# Fitting a minibinder to a replication initiation protein

How do you cover a surface where oily aromatic rings sit beside charged side chains and exposed backbone? Nonpolar groups gain from being buried, while polar groups need a new partner when they give up water. That was the problem facing a 92-residue minibinder against a replication initiation protein from unclassified Caudoviricetes.

The target sequence, possibly one domain of the protein: MTDKNYEKMSQKDVVKAHKMFEFFQTAPECWFYASNLAFMLDIKKDQHRTIRKYVQYLKTLDPKKYLITSIPGHKGYIYTFDPEIFAQSAKVMTHEYMELKRRADLDGQIELYLKGLEQ

The starting binder: MNEEAVELALDFFRSNVPHLRRKGYSRKEAYNYLRNKIFNLAFKYFKFELKAEGKSDDDYEETLEATDELKEELTSLGLEEILDEAFDEDDD

Predicted complex (target, then binder):
């Protein structure tokens, strides 16, 4: 998650995010594709990014209420009381984070090397 | 009936059948459960659409009528074939 995108919630976005949770509450323990959620919320552009933004907004607002997650590379989003689904999500996300960190660290090493040559 | 709504219902079936099997649902139990969830979602969706058009909450009968039309369309589409395809995925 980047800090740049999580603060852009309009009033219309807030209304839609809460409407999204009503759909989740209607079918708990069921997976929803981001495109299906976007259709039901009349979201036509940047559907996957927008749904991810709404989920992160709700989870930040009250993580003990909005029990929604996804598993990267899996079937979208689920509202669930099953802690194992959150554990699986965290495991996959942790692995992806460590891979990105290794790539960033290598580029940082190259930056320092090149700056040392400028002397 | 709206072809997009039918395709979304099929996507919902496909995404959830393996999950419910893992939880111990039989094929018939998963079908009945997911069909009921789709109908409840459709009802809520149509209720929101009617409200956005400025119609009153007393348009409940119109909401039910639209929902029932979707139910009949889905019943005629042979959802069991789609459930069979979804069960071709491994790792139940």
């Amino acid at each position: 998650m980047t800090d740049k995108n999580y603060e852009k919630m309009s009033q219309k976005d807030v209304v839609k995010a809460h409407k999204m949770f009503e759909f989740f509450q209607t079918a708990p323990e069921c997976w929803f594709y981001a495109s299906n959620l976007a259709f039901m919320l009349d979201i036509k552009k940047d559907q996957h990014r927008t749904i991810r933004k709404y989920v992160q907004y709700l989870k930040t607002l009250d993580p003990k209420k909005y029990l929604i997650t996804s598993i990267p590379g899996h079937k979208g989003y689920i509202y669930t009381f099953d802690p194992e689904i959150f554990a699986q999500s965290a495991k996959v996300m942790t692995h992806e984070y460590m891979e990105l960190k290794r790539r960033a660290d290598l580029d940082g090493q190259i930056e320092l090397y090149l700056k040392g040559l400028e002397q | 009936m709206n072809e997009e709504a039918v395709e979304l219902a099929l996507d919902f079936f496909r995404s959830n059948v393996p999950h419910l099997r893992r939880k111990g649902y039989s094929r018939k139990e998963a079908y009945n459960y997911l069909r009921n969830k789709i109908f409840n979602l459709a009802f809520k969706y149509f209720k929101f659409e009617l409200k956005a058009e400025g119609k009153s909450d007393d348009d409940y009968e119109e909401t039910l009528e639209a929902t029932d039309e979707l139910k009949e369309e889905l019943t005629s589409l042979g959802l069991e074939e789609i459930l069979d395809e979804a069960f071709d995925e491994d790792d139940d």

All structures and binding outcomes here were computed, not measured in a laboratory.

In the starting model, the binder's first helix ran from the target's helical N36 and F39 to a loop spanning E29 to Y33. Its second helix lay against target K19, E22, F23, T26 and A27. Each candidate was made from the running best, initially this starting design.

## D to N at position 11, F to M at position 12, L to I at position 41

This mutant was predicted to bind far less avidly than the running best. Binder D11 had rested against target Y33, F12 against C30 and F32, and L41 against F23, T26, A27 and F32. The candidate could not be placed reliably, so its contacts were unknown. Even conservative edits alter shape: methionine lacks a ring, and isoleucine branches closer to the backbone than leucine.

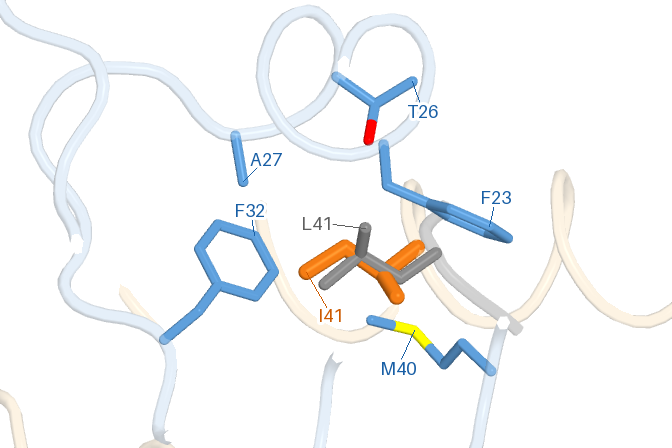
L to I at position 41 near target F23, T26, A27 and F32, with the old side chain gray, the new one orange and target residues blue. Dashes in these pictures mark polar contacts in a single prediction; a bond that most other predictions lack is treated as absent in the text.

## F to L at position 12, S to G at position 15, N to H at position 16

What this variant did to predicted binding was reduce it sharply, leaving no trustworthy pose. All three positions lay on the first helix, facing the target loop, where binder S15 and N16 had hydrogen-bonded to the backbone of target W31. Disturbing those bonds, shrinking F12 or loosening the helix with glycine could each have contributed.

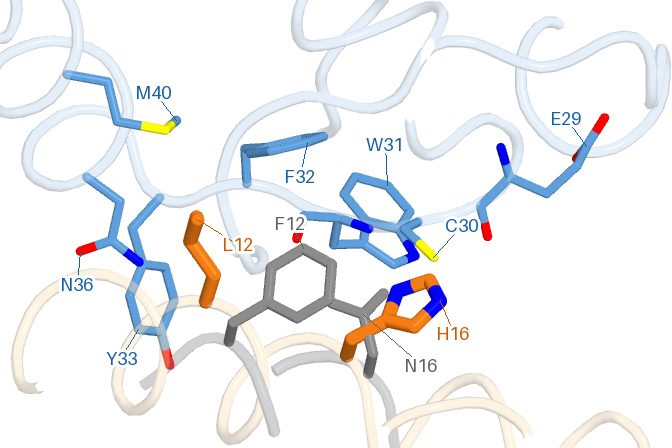
N to H at position 16 and F to L at position 12, overlaid on the earlier pose near target C30, W31 and F32.

## D to R at position 11, Y to H at position 45, E to T at position 89

With these edits, the binder was expected to grip the target much worse. Binder Y45 had nestled against target F23 and M40, which may suit a smaller, more polar histidine poorly. Position 11 also reversed its charge beside target Y33, while binder E89, in a loop, had made no lasting contact. No dependable complex emerged to separate these effects.

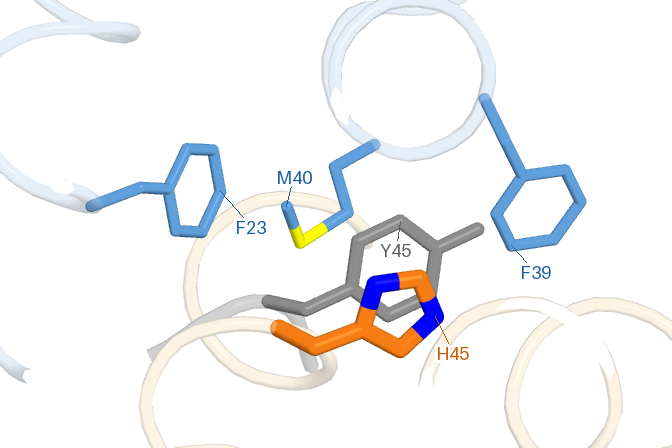
Y to H at position 45, overlaid on the earlier pose near target F23, F39 and M40.

## H to F at position 19, K to L at position 44

What this pair did, basically, was boost predicted binding. Binder H19 had touched target W31 and hydrogen-bonded to the E29 backbone. Phenylalanine gave up that bond but reached I78 and I85 as well as W31, suggesting a better match to this nonpolar patch.

On the second helix, L44 stayed against target E22 and F23 without lysine's salt bridge, and elsewhere binder L8 picked up target M40. Neither edit was tested alone, and both were carried forward.

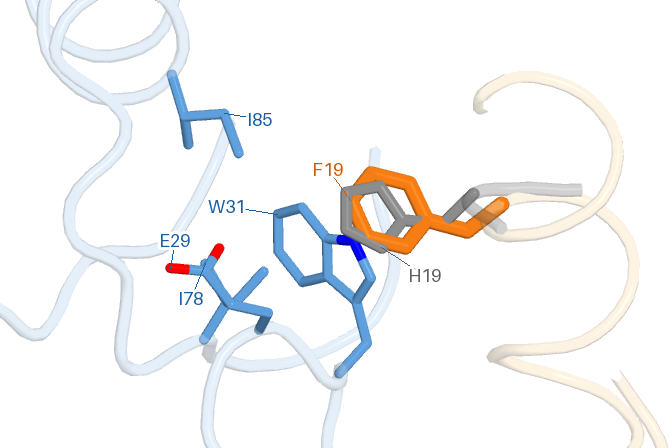
H to F at position 19 beside target E29, W31, I78 and I85.

## L to Q at position 8, S to N at position 15, K to R at position 23

Once evaluated, this candidate was predicted to bind more strongly than the running best. Binder Q8 kept leucine's contact with target F39, lost M40 and formed a hydrogen bond to N36. Where serine had simply leaned on target Y33, N15 hydrogen-bonded to it and to the K75 backbone. Binder K23 had by now only grazed target E29, whereas arginine formed salt bridges with E29 and D82. Binder A5 also met target F39.

Better polar pairing along the first helix plausibly explained the gain, and all three edits joined the running best.

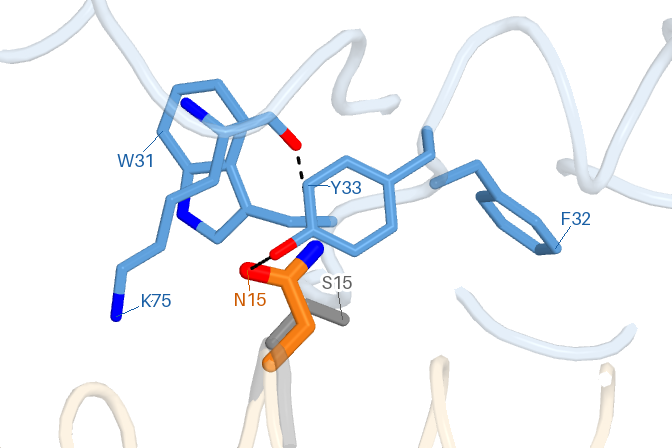
S to N at position 15 beside target Y33 and K75.

## A to S at position 5, N to Y at position 15, L to R at position 44

Under these edits, computed affinity moved steeply downward, and the binding pose became uncertain. Tyrosine may have been too bulky where binder N15 met target Y33 and K75. The other edits brought a hydroxyl toward target F39 and a charge toward E22 and F23.

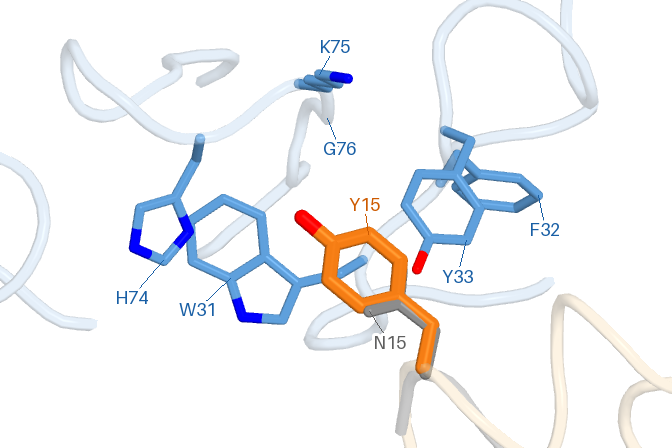
N to Y at position 15 near target Y33, H74 and K75.

## F to L at position 12, L to W at position 41, F to Y at position 48

This mutant was expected to bind far less avidly than the running best. Binder L41 had fitted among target F23, T26, A27 and F32, perhaps leaving too little room for tryptophan. But position 12 also lost its ring, and position 48 gained a hydroxyl near target K19 and F23. Without a reliable pose, the cause stayed open.

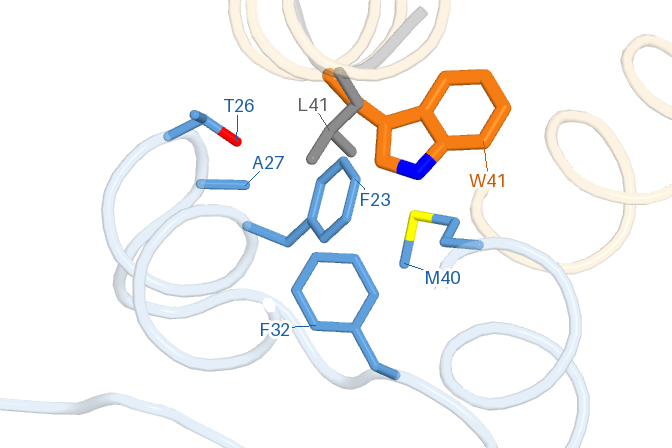
L to W at position 41 among target F23, T26, A27 and F32.

## F to S at position 12, Y to M at position 45

The modelled effect of this variant was a large loss of binding, with no convincing placement on the target. Binder F12 had covered target C30 and F32, while Y45 had covered F23, F39 and M40. Removing a ring from each helix probably stripped away much of that packing.

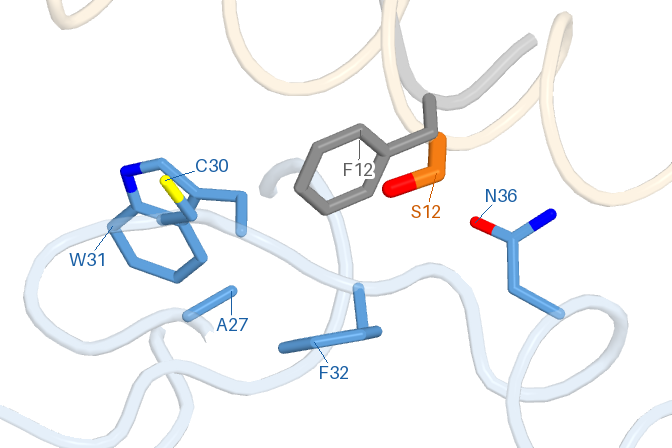
F to S at position 12, overlaid on the earlier pose near target C30 and F32.

## N to A at position 16, R to K at position 23, Y to L at position 45

With these edits, the binder's predicted grip was much worse and its position unresolved. Alanine could not reproduce the side-chain hydrogen bond from binder N16 to the target W31 backbone. Lysine may have weakened the pairing with target E29 and D82, and leucine offered less surface to F23, F39 and M40.

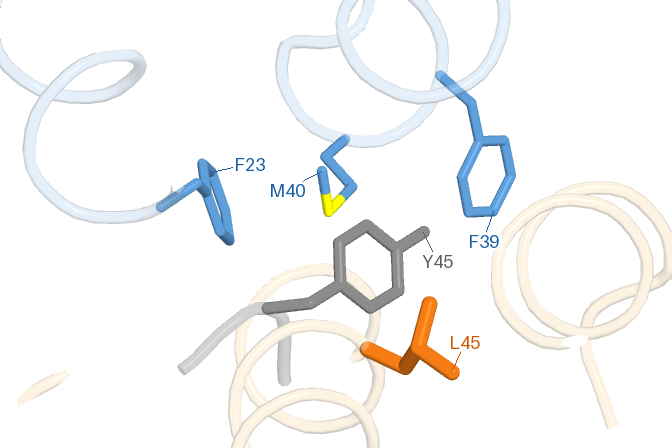
Y to L at position 45, overlaid on the earlier pose near target F23, F39 and M40.

## A to N at position 5, N to R at position 15

What this pair did was cut predicted binding drastically. Binder A5 had touched target F39, an unpromising partner for a polar amide. At position 15, a long, positive arginine replaced a compact hydrogen-bonding residue beside target Y33 and K75. Crowding or repulsion from K75 was possible, though no firm pose was available to check.

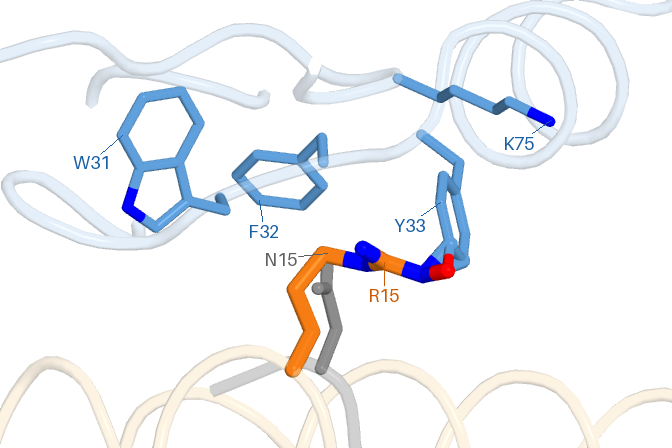
N to R at position 15 near target Y33 and K75.

## N to W at position 15, F to K at position 19, L to E at position 41

On evaluation, this candidate was predicted to bind far more weakly than the running best, and it had no settled pose. Charges replaced binder F19 and L41, which had faced largely nonpolar patches around target W31 and F23, respectively. Burying those charges would probably be costly, and tryptophan was unlikely to preserve the hydrogen bonds of binder N15.

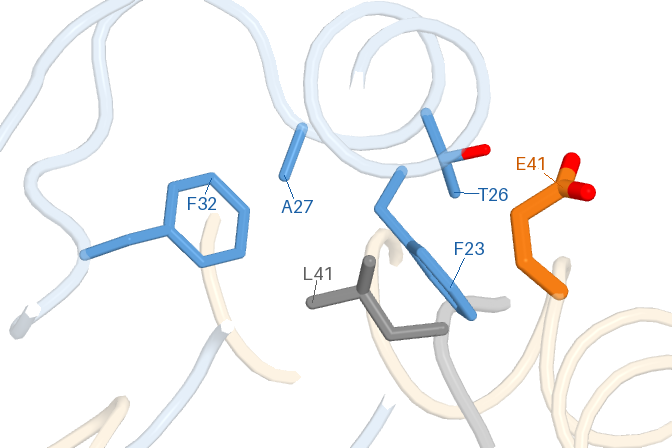
L to E at position 41, overlaid on the earlier pose among target F23, T26, A27 and F32.

## F to A at position 12, Y to R at position 33, L to E at position 41

Under these edits, modelled affinity fell a long way. The binder's own Y33, on its second helix, had hydrogen-bonded to the target P28 backbone and touched C30. Binder F12 and L41 had shared target F32, so truncating one and charging the other likely disrupted the middle of the interface. The new contacts could not be established.

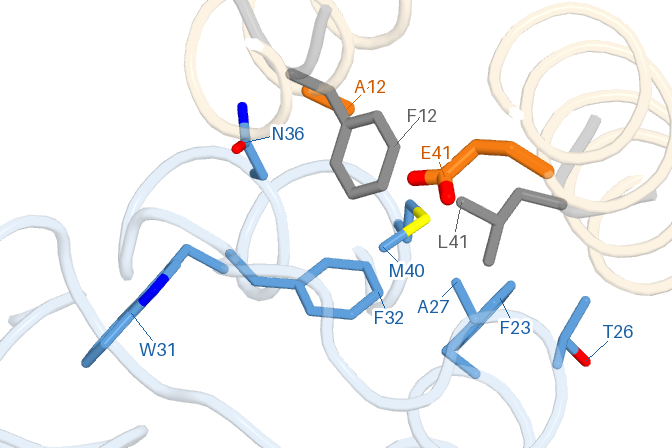
L to E at position 41 and F to A at position 12, overlaid on the earlier pose near target F23, A27 and F32.

## E to S at position 4, A to D at position 5, R to K at position 23

This mutant was predicted to bind less avidly than the running best. Binder S4 still met target F39, as glutamate had, but D5 hardly reached that ring. Binder K23 lost arginine's salt bridges and only brushed target E29, while N15 lost its hydrogen bond to target Y33. Arginine's broad charged tip may span target E29 and D82 better than lysine's single amino group.

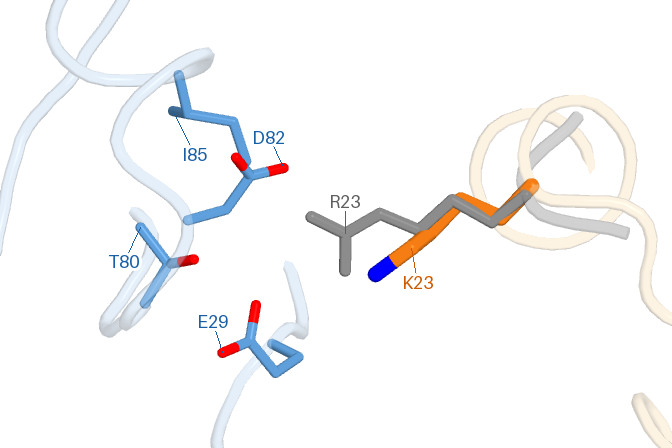
R to K at position 23 near target E29 and D82.

## E to Y at position 4, K to Y at position 37

What this variant did to computed binding was reduce it severely. Binder E4 had lain against target F39, and K37 against A27. Rigid rings may have fitted poorly in place of these flexible chains, but no credible pose emerged, and the old contacts did not explain so large a loss.

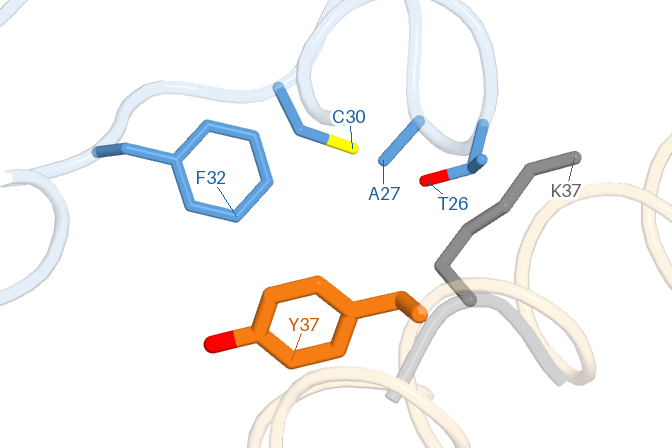
K to Y at position 37 near target T26, A27, C30 and F32.

## E to Y at position 4, Y to F at position 33, L to E at position 34

With these edits, the binder was expected to hold the target far less well, and its orientation was unclear. Tyrosine again replaced binder E4 beside target F39, and position 33 lost the hydroxyl suited to bonding with the target P28 backbone. Binder L34 had scarcely met target C30, so a charge there may instead have disturbed the binder's own fold.

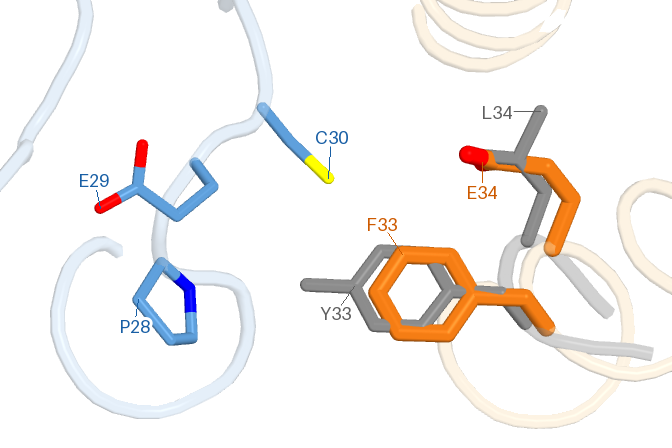
Y to F at position 33 and L to E at position 34, overlaid on the earlier pose near target P28, E29 and C30.

## A to F at position 5, K to E at position 51, G to S at position 78

Basically, these edits boosted predicted binding. Binder A5 had reached only target F39, while phenylalanine lay against both F39 and M40. Binder F48 also regained contact with target E22. Positions 51 and 78, on the second and fourth helices, made no sustained target contact before or after. The added nonpolar coverage was thus the likeliest explanation, although indirect effects remained possible. All three edits were carried forward.

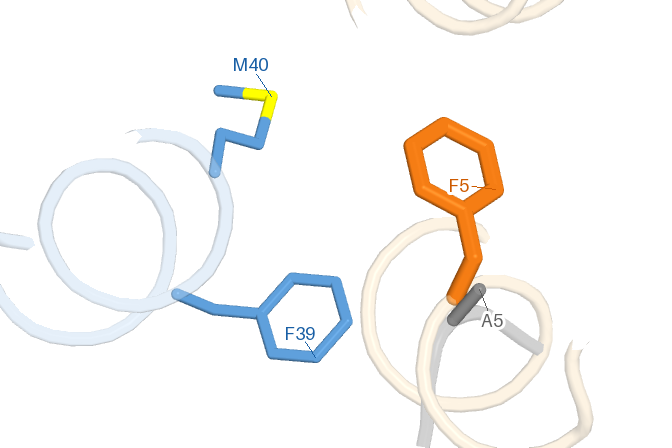
A to F at position 5 beside target F39 and M40.

## E to L at position 4, Y to F at position 33, K to R at position 37

When evaluated, this candidate was predicted to bind about as strongly as the running best. Binder L4 retained the contact with target F39. Binder F33 touched target C30 but lost the hydrogen bond to the P28 backbone, which R37 now supplied, perhaps in compensation. Binder D11 also gained contacts with target Y33 and N36. With no clear net benefit, the edits were not kept.

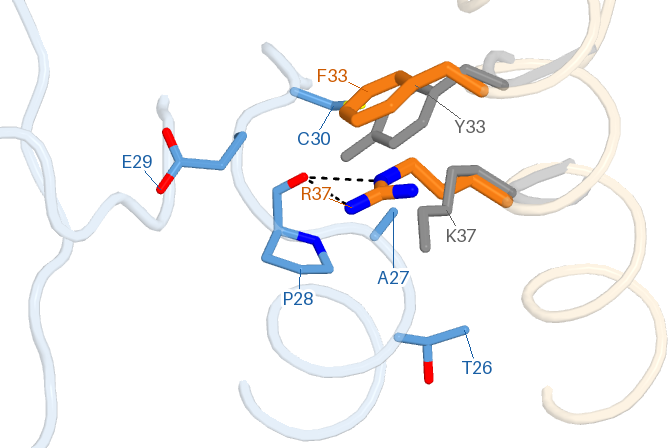
K to R at position 37 and Y to F at position 33 near target A27, P28 and C30.

## F to Q at position 19, R to K at position 23, F to V at position 48

Under these edits, predicted affinity moved downward. Binder Q19 behaved like the original histidine, touching target W31 and bonding to the E29 backbone but missing I78 and I85. Lysine again lost the salt bridges to target E29 and D82. Binder F48 had covered target K19, E22 and F23, whereas valine only skimmed K19 and F23, and binder F5 slipped off target M40. Any of these losses could have mattered.

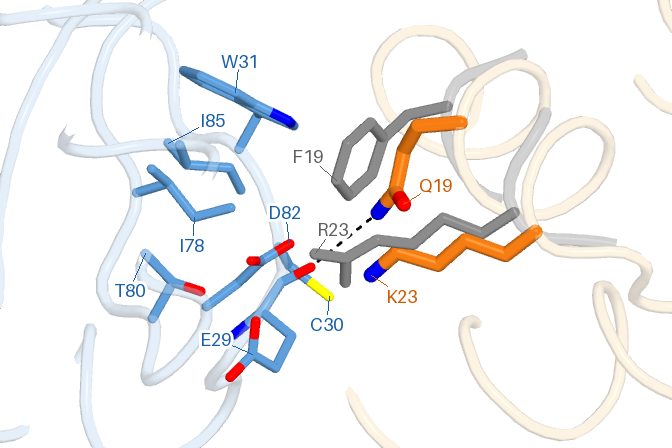
F to Q at position 19 and R to K at position 23 near target E29, W31, I78, D82 and I85.

## The final design and what this target wants

The overall best was the candidate that introduced F5, E51 and S78, on top of the earlier Q8, N15, F19, R23 and L44. It was predicted to bind far better than the start, with a confidently modelled interface.

Its sequence: MNEEFVEQALDFFRNNVPFLRRRGYSRKEAYNYLRNKIFNLAFLYFKFELEAEGKSDDDYEETLEATDELKEELTSLSLEEILDEAFDEDDD

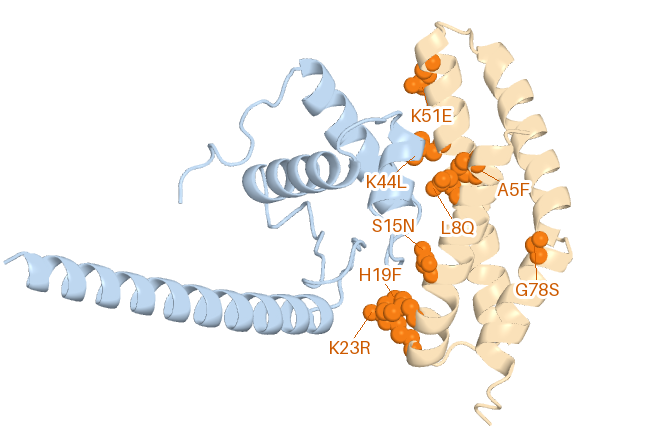
The final complex, with the target pale blue, the binder pale orange and side chains that differ from the start as orange spheres.

The predictions favored a nonpolar core, with binder F12 against target C30 and F32, and binder L41, L44, Y45 and F48 gathered around target F23. They also favored phenylalanine at position 5, over target F39 and M40, and at position 19, over W31, I78 and I85.

Around that core, they favored polar side chains with specific partners: binder Q8 with target N36, a compact N15 with target Y33, N16 with the target W31 backbone, and R23 with target E29 and D82. Either binder Y33 or R37 could serve the target P28 backbone.

Because edits always came in groups, these preferences remain inferences. The predictions argued against shrinking the rings at positions 12, 45 and 48, reshaping or charging L41, putting bulk at 15, placing polar residues at 5 or 19, and assuming that lysine can stand in for arginine at 23.